Q: How can a binder cover greasy patches on a helical surface while also accommodating the acidic and basic side chains among them? That is the problem this site on Immunity protein 7, from Cyanophyceae, poses for a nanobody.

Target sequence: MYEYHGWITLRMTPGEIDNEEALLWEVHQTIKNVLSSFNHRNRISDLKIMNGQYFLWIAGSANHASSEAKDLFDLLELISSKTPGSYGLVYILDDEAPESLSNKFQVVRIARGQVEKFQDNLLSPCIPVIEDP

Starting nanobody: QVQLQESGGGLVQPGGSLRLSCSASGSIDRFNSMGWYRQALGKQRELVANIFSFGGTDYIDSVKGRFTISRDNAKNMVYLQMNSLKPEDTAVYFCNAKDIDYRVGNKEYDYWGQGTQVTVSS

Computed backbone of the complex, before any changes:
Amino acid sequence: MYEYHGWITLRMTPGEIDNEEALLWEVHQTIKNVLSSFNHRNRISDLKIMNGQYFLWIAGSANHASSEAKDLFDLLELISSKTPGSYGLVYILDDEAPESLSNKFQVVRIARGQVEKFQDNLLSPCIPVIEDP
Amino acid sequence: QVQLQESGGGLVQPGGSLRLSCSASGSIDRFNSMGWYRQALGKQRELVANIFSFGGTDYIDSVKGRFTISRDNAKNMVYLQMNSLKPEDTAVYFCNAKDIDYRVGNKEYDYWGQGTQVTVSS
């Protein structure tokens, strides 16, 4: 099982630039076109402009990390490089990860042009993977 | 060690077509993305086209509608079909592959071919 859920706010730069909205409008069109190739029946990706903010939601589920993880991180690297001001989190559950990681969320942080993976050691959301009667 | 080798460059008249090929020494399924860059004399290297692991593509505006990137995983090949060539397309074209290590941070590895010359001239 490889599952992920995330959100990302799109921004051109971490700082301030004069033509941010115009640049972001153009780049978000490119991202939308790429997302149409990313979507299929086991994935959700949706990019909307809400209250003047550019929001991207993603989720997916696959039997194994393999190509699904590769596709996810390729998309996240695209976003980080095209819109370096973007920020957000993607939570990943991978039950085939090493035992120390298989019952914990891996958290991907998108910030300041970087895609970095962390382990959530503080929050242990109960995912009903194991049920004893 | 990954090795990329380009082929298919040459001299062509304006309006002509060329197909660039890039072969990899290993399976291209491992890469996050593959792409083509070009460098004209006296200019910086620029992205031309990219194909993502999920099949999406991205092009610079000046080549949209004229160039098509594709990949054939069974043959370990990436192609750039270049139609309606213009003198401005004259450059050395480089194949690129990106591999991302998901285990520790966002470490990205770039691999480059040696380049193939494309010259568009009457």

A: It has to match shape and charge together, since burying a polar group without a partner is costly. All structures and binding effects here are computed, and would need confirming by experiment. Residues are numbered sequentially along each chain, not by an antibody scheme.

Q: The binder's Gly56, in CDR2, only grazes the target's Ser37. What does G56R do?

A: Predicted binding is much weaker than for the parent, meaning the best design so far. The variant has no reliable modelled placement; arginine may simply need more room than this spot offers.

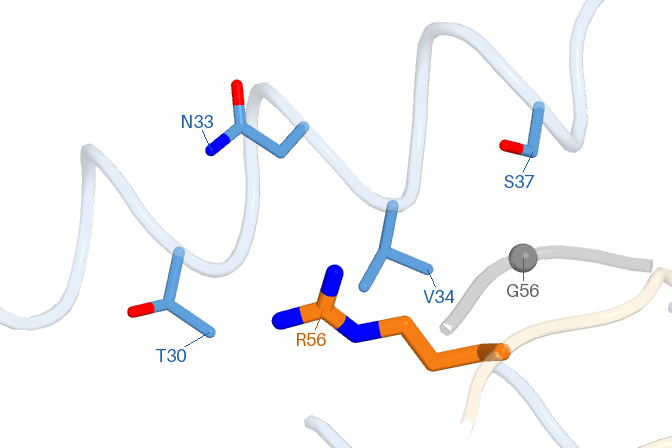
G56R beside target Thr30, Asn33, Val34 and Ser37, with the old residue gray, the new one orange and the target's residues blue. The close-ups each come from a single predicted structure, whose polar contacts are dashed; the text follows the consensus of the predictions, so the two can differ.

Q: Phe52, also in CDR2, rests against target Val34, Asp74 and Leu78. How does F52H fare?

A: It ranks far worse, and its position on the target is uncertain. Histidine is probably too polar for the valine and leucine there.

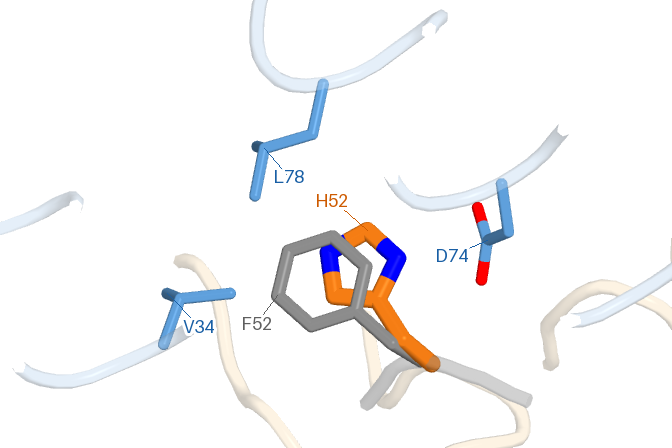
F52H with target Val34, Asp74 and Leu78.

Q: And G56K, at the glycine next to target Ser37?

A: It is predicted to be very harmful, with no dependable binding geometry. Like arginine, lysine is long and positive, so either bulk or charge could be responsible.

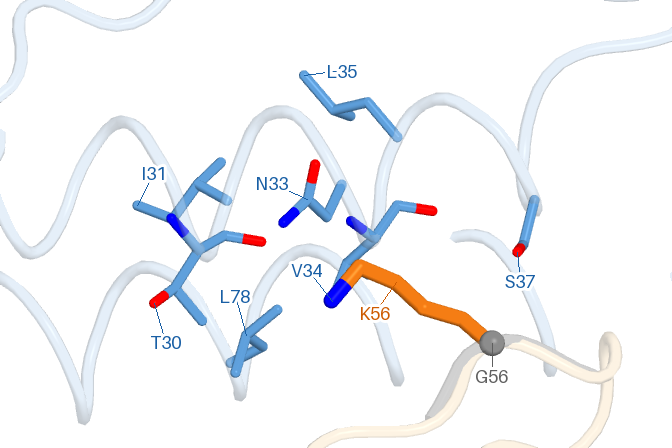
G56K laid onto the parent's pose, near target Thr30, Asn33, Val34 and Ser37.

Q: CDR2's Phe54 lies among target Val34, Ser37, Phe38, Asp71, Asp74 and Leu75, and its backbone hydrogen-bonds to Asp71. What about F54L?

A: The mutation is predicted to destabilize the complex greatly, leaving no trustworthy arrangement to inspect. Leucine is hydrophobic too, but presumably cannot fill this space as the ring does.

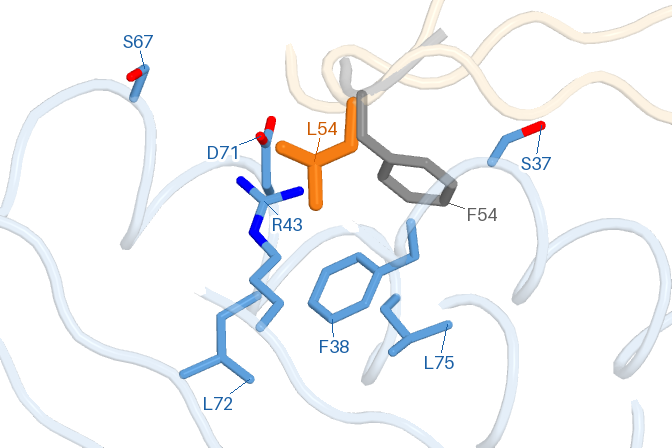
F54L laid onto the parent's pose, near target Ser37, Phe38, Asp71 and Leu75.

Q: What does F52L do, replacing the ring against target Val34, Asp74 and Leu78?

A: Predicted binding is much stronger, and this variant becomes the parent. Leu52 keeps Asp74 and Leu78 but gives up Val34. Binder Asp99 gains a salt bridge to target Lys70, and binder Asp58 settles against target Thr30 and Lys82, while binder Asp29 and Phe54 lose backbone hydrogen bonds. A smaller nonpolar side chain may let the loops seat better.

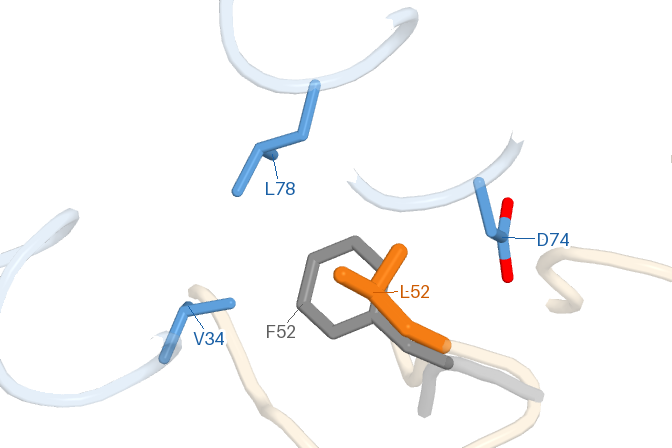
F52L with target Val34, Asp74 and Leu78.

Q: In CDR1, Asn32 now touches target Lys70 and Asp74 and hydrogen-bonds to the Lys70 backbone. What follows from N32S?

A: It is predicted to be harmless but no improvement, so the parent stays. Ser32 touches only Asp74, and binder Asp58 leaves target Thr30. The asparagine's hydrogen bond appears dispensable.

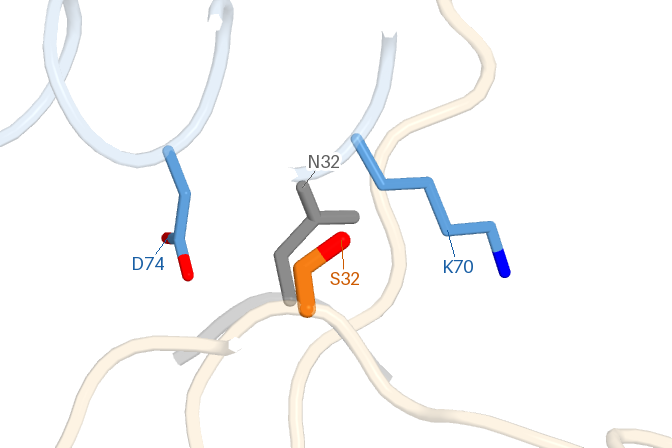
N32S with target Lys70 and Asp74.

Q: CDR3's Glu108 sits close to target Glu77. How does E108K rank?

A: It ranks better and is carried forward. Lys108 lies against Glu77 and forms a salt bridge with it, which likely turns a repulsion into an attraction.

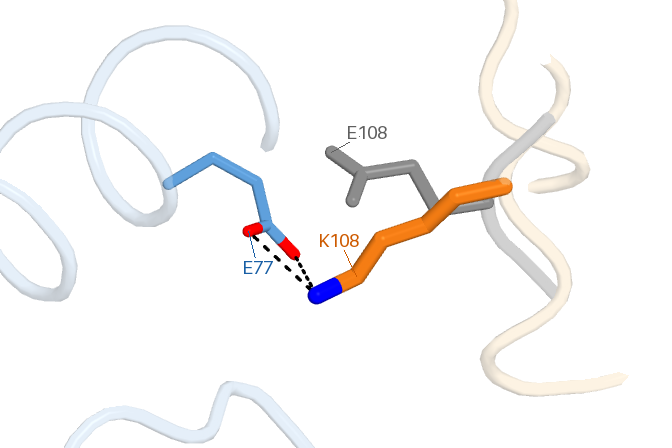
E108K with target Glu77.

Q: Asn106, in the same loop, contacts target Glu116 and Lys117, hydrogen-bonding to the latter's backbone. What about N106L?

A: It is predicted to stabilize the complex, and joins F52L and E108K in the parent. Leu106 meets target Phe73 and Val115 instead. New hydrogen bonds link the binder's Gly105 backbone to Lys117, and its Lys108 to the Val115 backbone. Covering nonpolar surface, together with those bonds, plausibly outweighs what is lost.

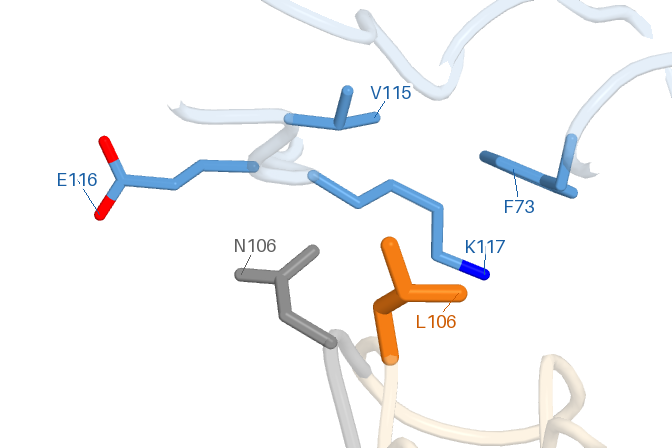
N106L with target Phe73, Val115, Glu116 and Lys117.

Q: What happens with N32Y, at the asparagine against target Lys70 and Asp74?

A: Predicted binding is weaker. Tyr32 merely brushes Lys70. Since serine also loses the hydrogen bond without penalty, the likelier problem is a ring too large to settle here.

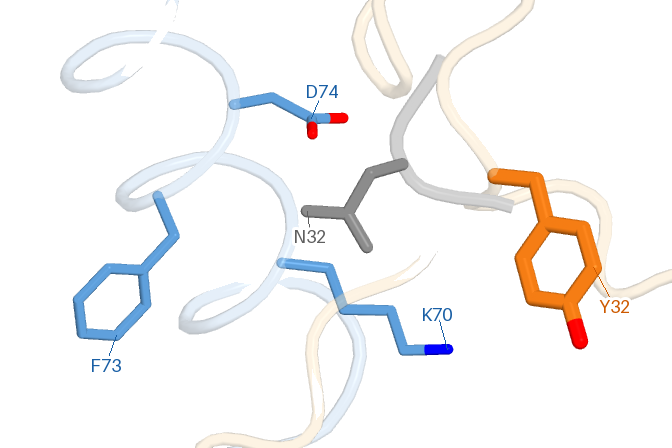
N32Y with target Lys70, Phe73 and Asp74.

Q: CDR3's Tyr102 covers target Ala65, Ala69, Lys70 and Phe73. It hydrogen-bonds to the target's Ser66 backbone and, through its own backbone, to Lys117. Does Y102W change anything?

A: It ranks about the same and is not kept. Trp102 retains both alanines, Phe73 and the Lys117 bond, loses Lys70, and touches Ser66 without bonding. Binder Asp58 and Ile100 pick up target Thr30 and Glu77, respectively. Either aromatic ring seems able to serve.

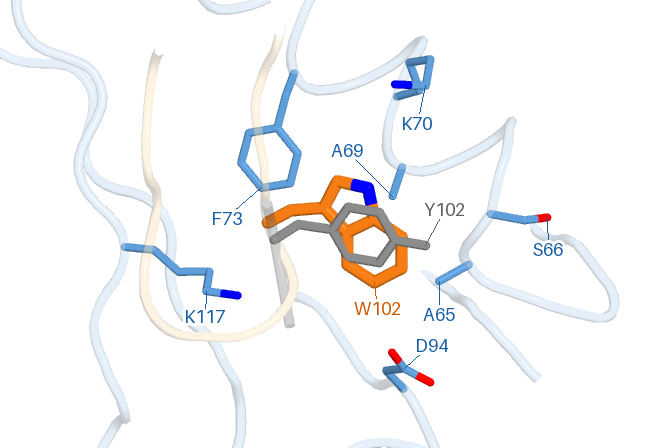
Y102W with target Ala65, Ser66, Ala69, Lys70, Phe73 and Lys117.

Q: And F54H, where the phenylalanine now contacts target Val34, Ser37, Phe38, Asp71 and Leu75?

A: Predicted binding is far weaker, and no convincing docked structure emerges. Taken with leucine, this suggests the pocket needs a ring that is both large and nonpolar.

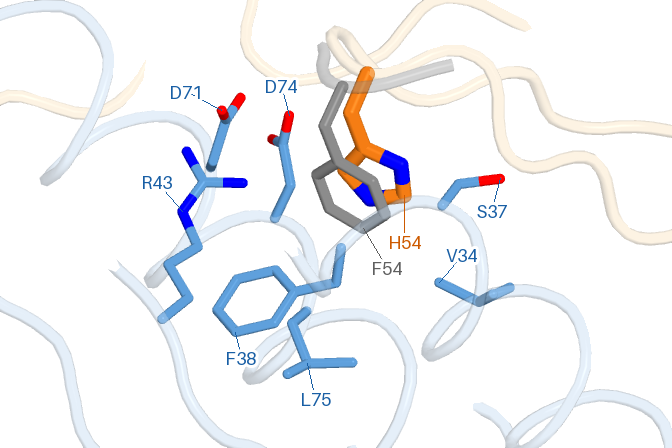
F54H with target Val34, Ser37, Phe38, Asp71 and Leu75.

Q: N32D puts a charge where asparagine meets target Lys70 and Asp74. What is the result?

A: It is predicted to be harmful. Asp32 touches both residues and forms a salt bridge with Lys70, but loses the bond to its backbone. Repulsion from Asp74 may cost more than the bridge returns.

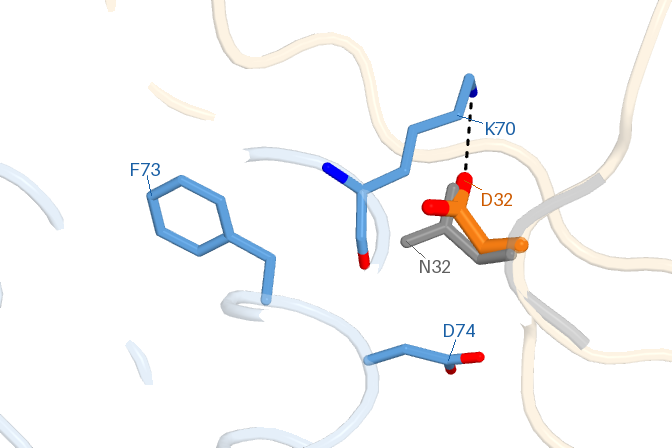
N32D with target Lys70, Phe73 and Asp74.

Q: Binder Leu52 leans on target Asp74 and Leu78. How does L52I compare?

A: It ranks far worse. Ile52 loses Leu78, binder Ile100 loses target Phe73, and the bridge from binder Asp99 to target Lys70 breaks, although binder Asp29 and Ser53 gain contact with that lysine. Branching nearer the backbone probably changes how the nanobody sits.

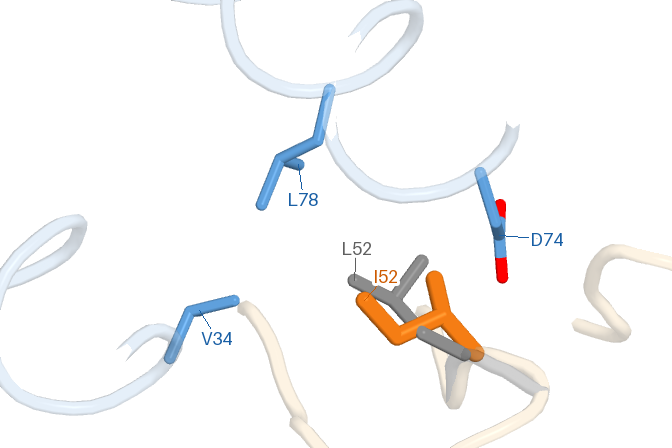
L52I with target Val34, Asp74 and Leu78.

Q: CDR2's Gly55 has only glancing contact with target Ser37. What does G55R bring?

A: Weaker predicted binding. Arg55 hardly reaches Ser37 either. Binder Ser53 and Ile100 gain contact with target Lys70 and Glu77, respectively, while binder Asp99 loses its bridge. The loop may give up glycine's flexibility for little return.

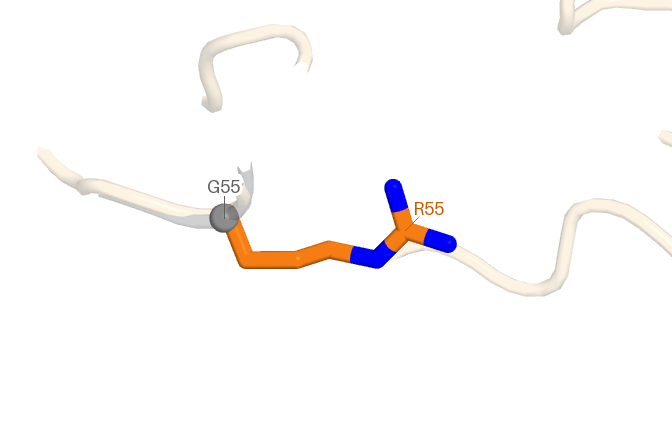
G55R, with no target residue near enough to draw.

Q: What about D99I, at the CDR3 aspartate that pairs with target Lys70?

A: Predicted binding is essentially unchanged, and the parent stays. Ile99 makes no lasting target contact. Binder Asp29 and Ser53 engage Lys70, and binder Ile100 meets target Glu77, so either these compensate or the bridge contributes little.

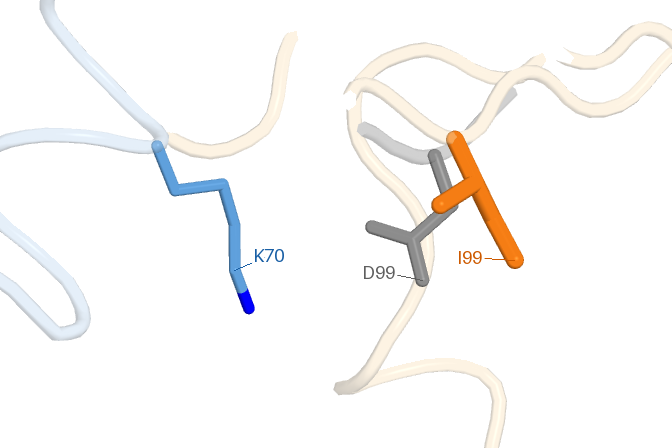
D99I with target Lys70.

Q: Binder Gly56 still skims target Ser37. How does G56R fare in the current parent?

A: It is predicted to destabilize the complex severely. Arg56 reaches target Val34, and binder Asp29, Ser53 and Ile100 gain contacts. However, binder Asp58 loses its packing against target Leu78 and Lys82, and binder Asp99 its bridge. The added bulk may lever CDR2 out of place.

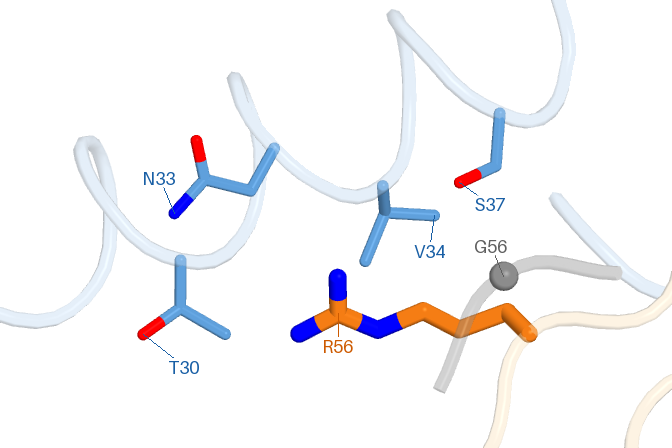
G56R with target Thr30, Asn33, Val34 and Ser37.

Q: CDR1's Ser33 lightly touches target Asp74. What does S33Y do?

A: It ranks worse, even though Tyr33 lies against target Asp74 and Glu77. The contacts alone do not explain this.

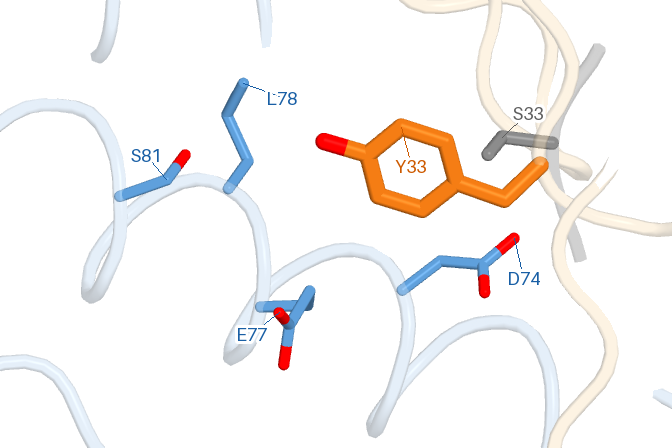
S33Y with target Asp74, Glu77, Leu78 and Ser81.

Q: Which design is best overall?

A: F52L/N106L/E108K, which ranks far better than the start and has a confidently predicted interface.

Its sequence: QVQLQESGGGLVQPGGSLRLSCSASGSIDRFNSMGWYRQALGKQRELVANILSFGGTDYIDSVKGRFTISRDNAKNMVYLQMNSLKPEDTAVYFCNAKDIDYRVGLKKYDYWGQGTQVTVSS

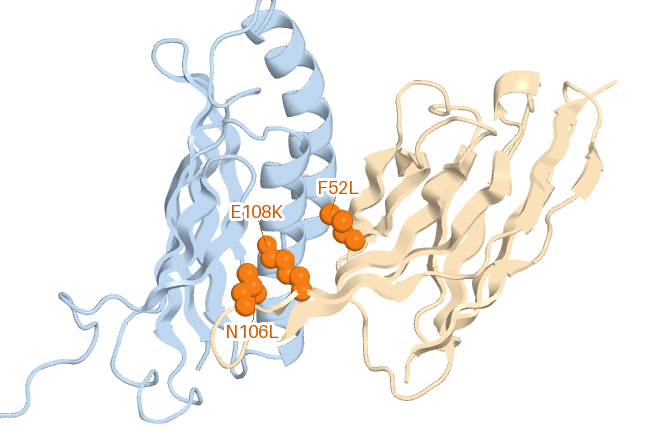
The final complex, target pale blue and binder pale orange, with the F52L/N106L/E108K side chains as orange spheres.

Q: So what does this target want from a binder?

A: The predictions favor closely fitted nonpolar side chains. In CDR2, that means Phe54 among target Val34, Phe38 and Leu75, and leucine at 52 against target Leu78. In CDR3, it means an aromatic ring at 102 over target Ala69 and Phe73, and leucine at 106 against target Phe73 and Val115.

Around these, they favor complementary polar groups, most clearly lysine at 108 facing target Glu77. Binder Ser53 bonds to target Asp71 and Asp74, and binder Asp58 pairs with target Lys82, though no variant tests either directly.

They also favor keeping the binder's glycines at 55 and 56, serine at 33, and a small neutral residue at 32. They disfavor histidine at 52 or 54, isoleucine at 52, leucine at 54, long positive side chains in place of those glycines, tyrosine at 32 or 33, and an acid at 32 beside target Asp74.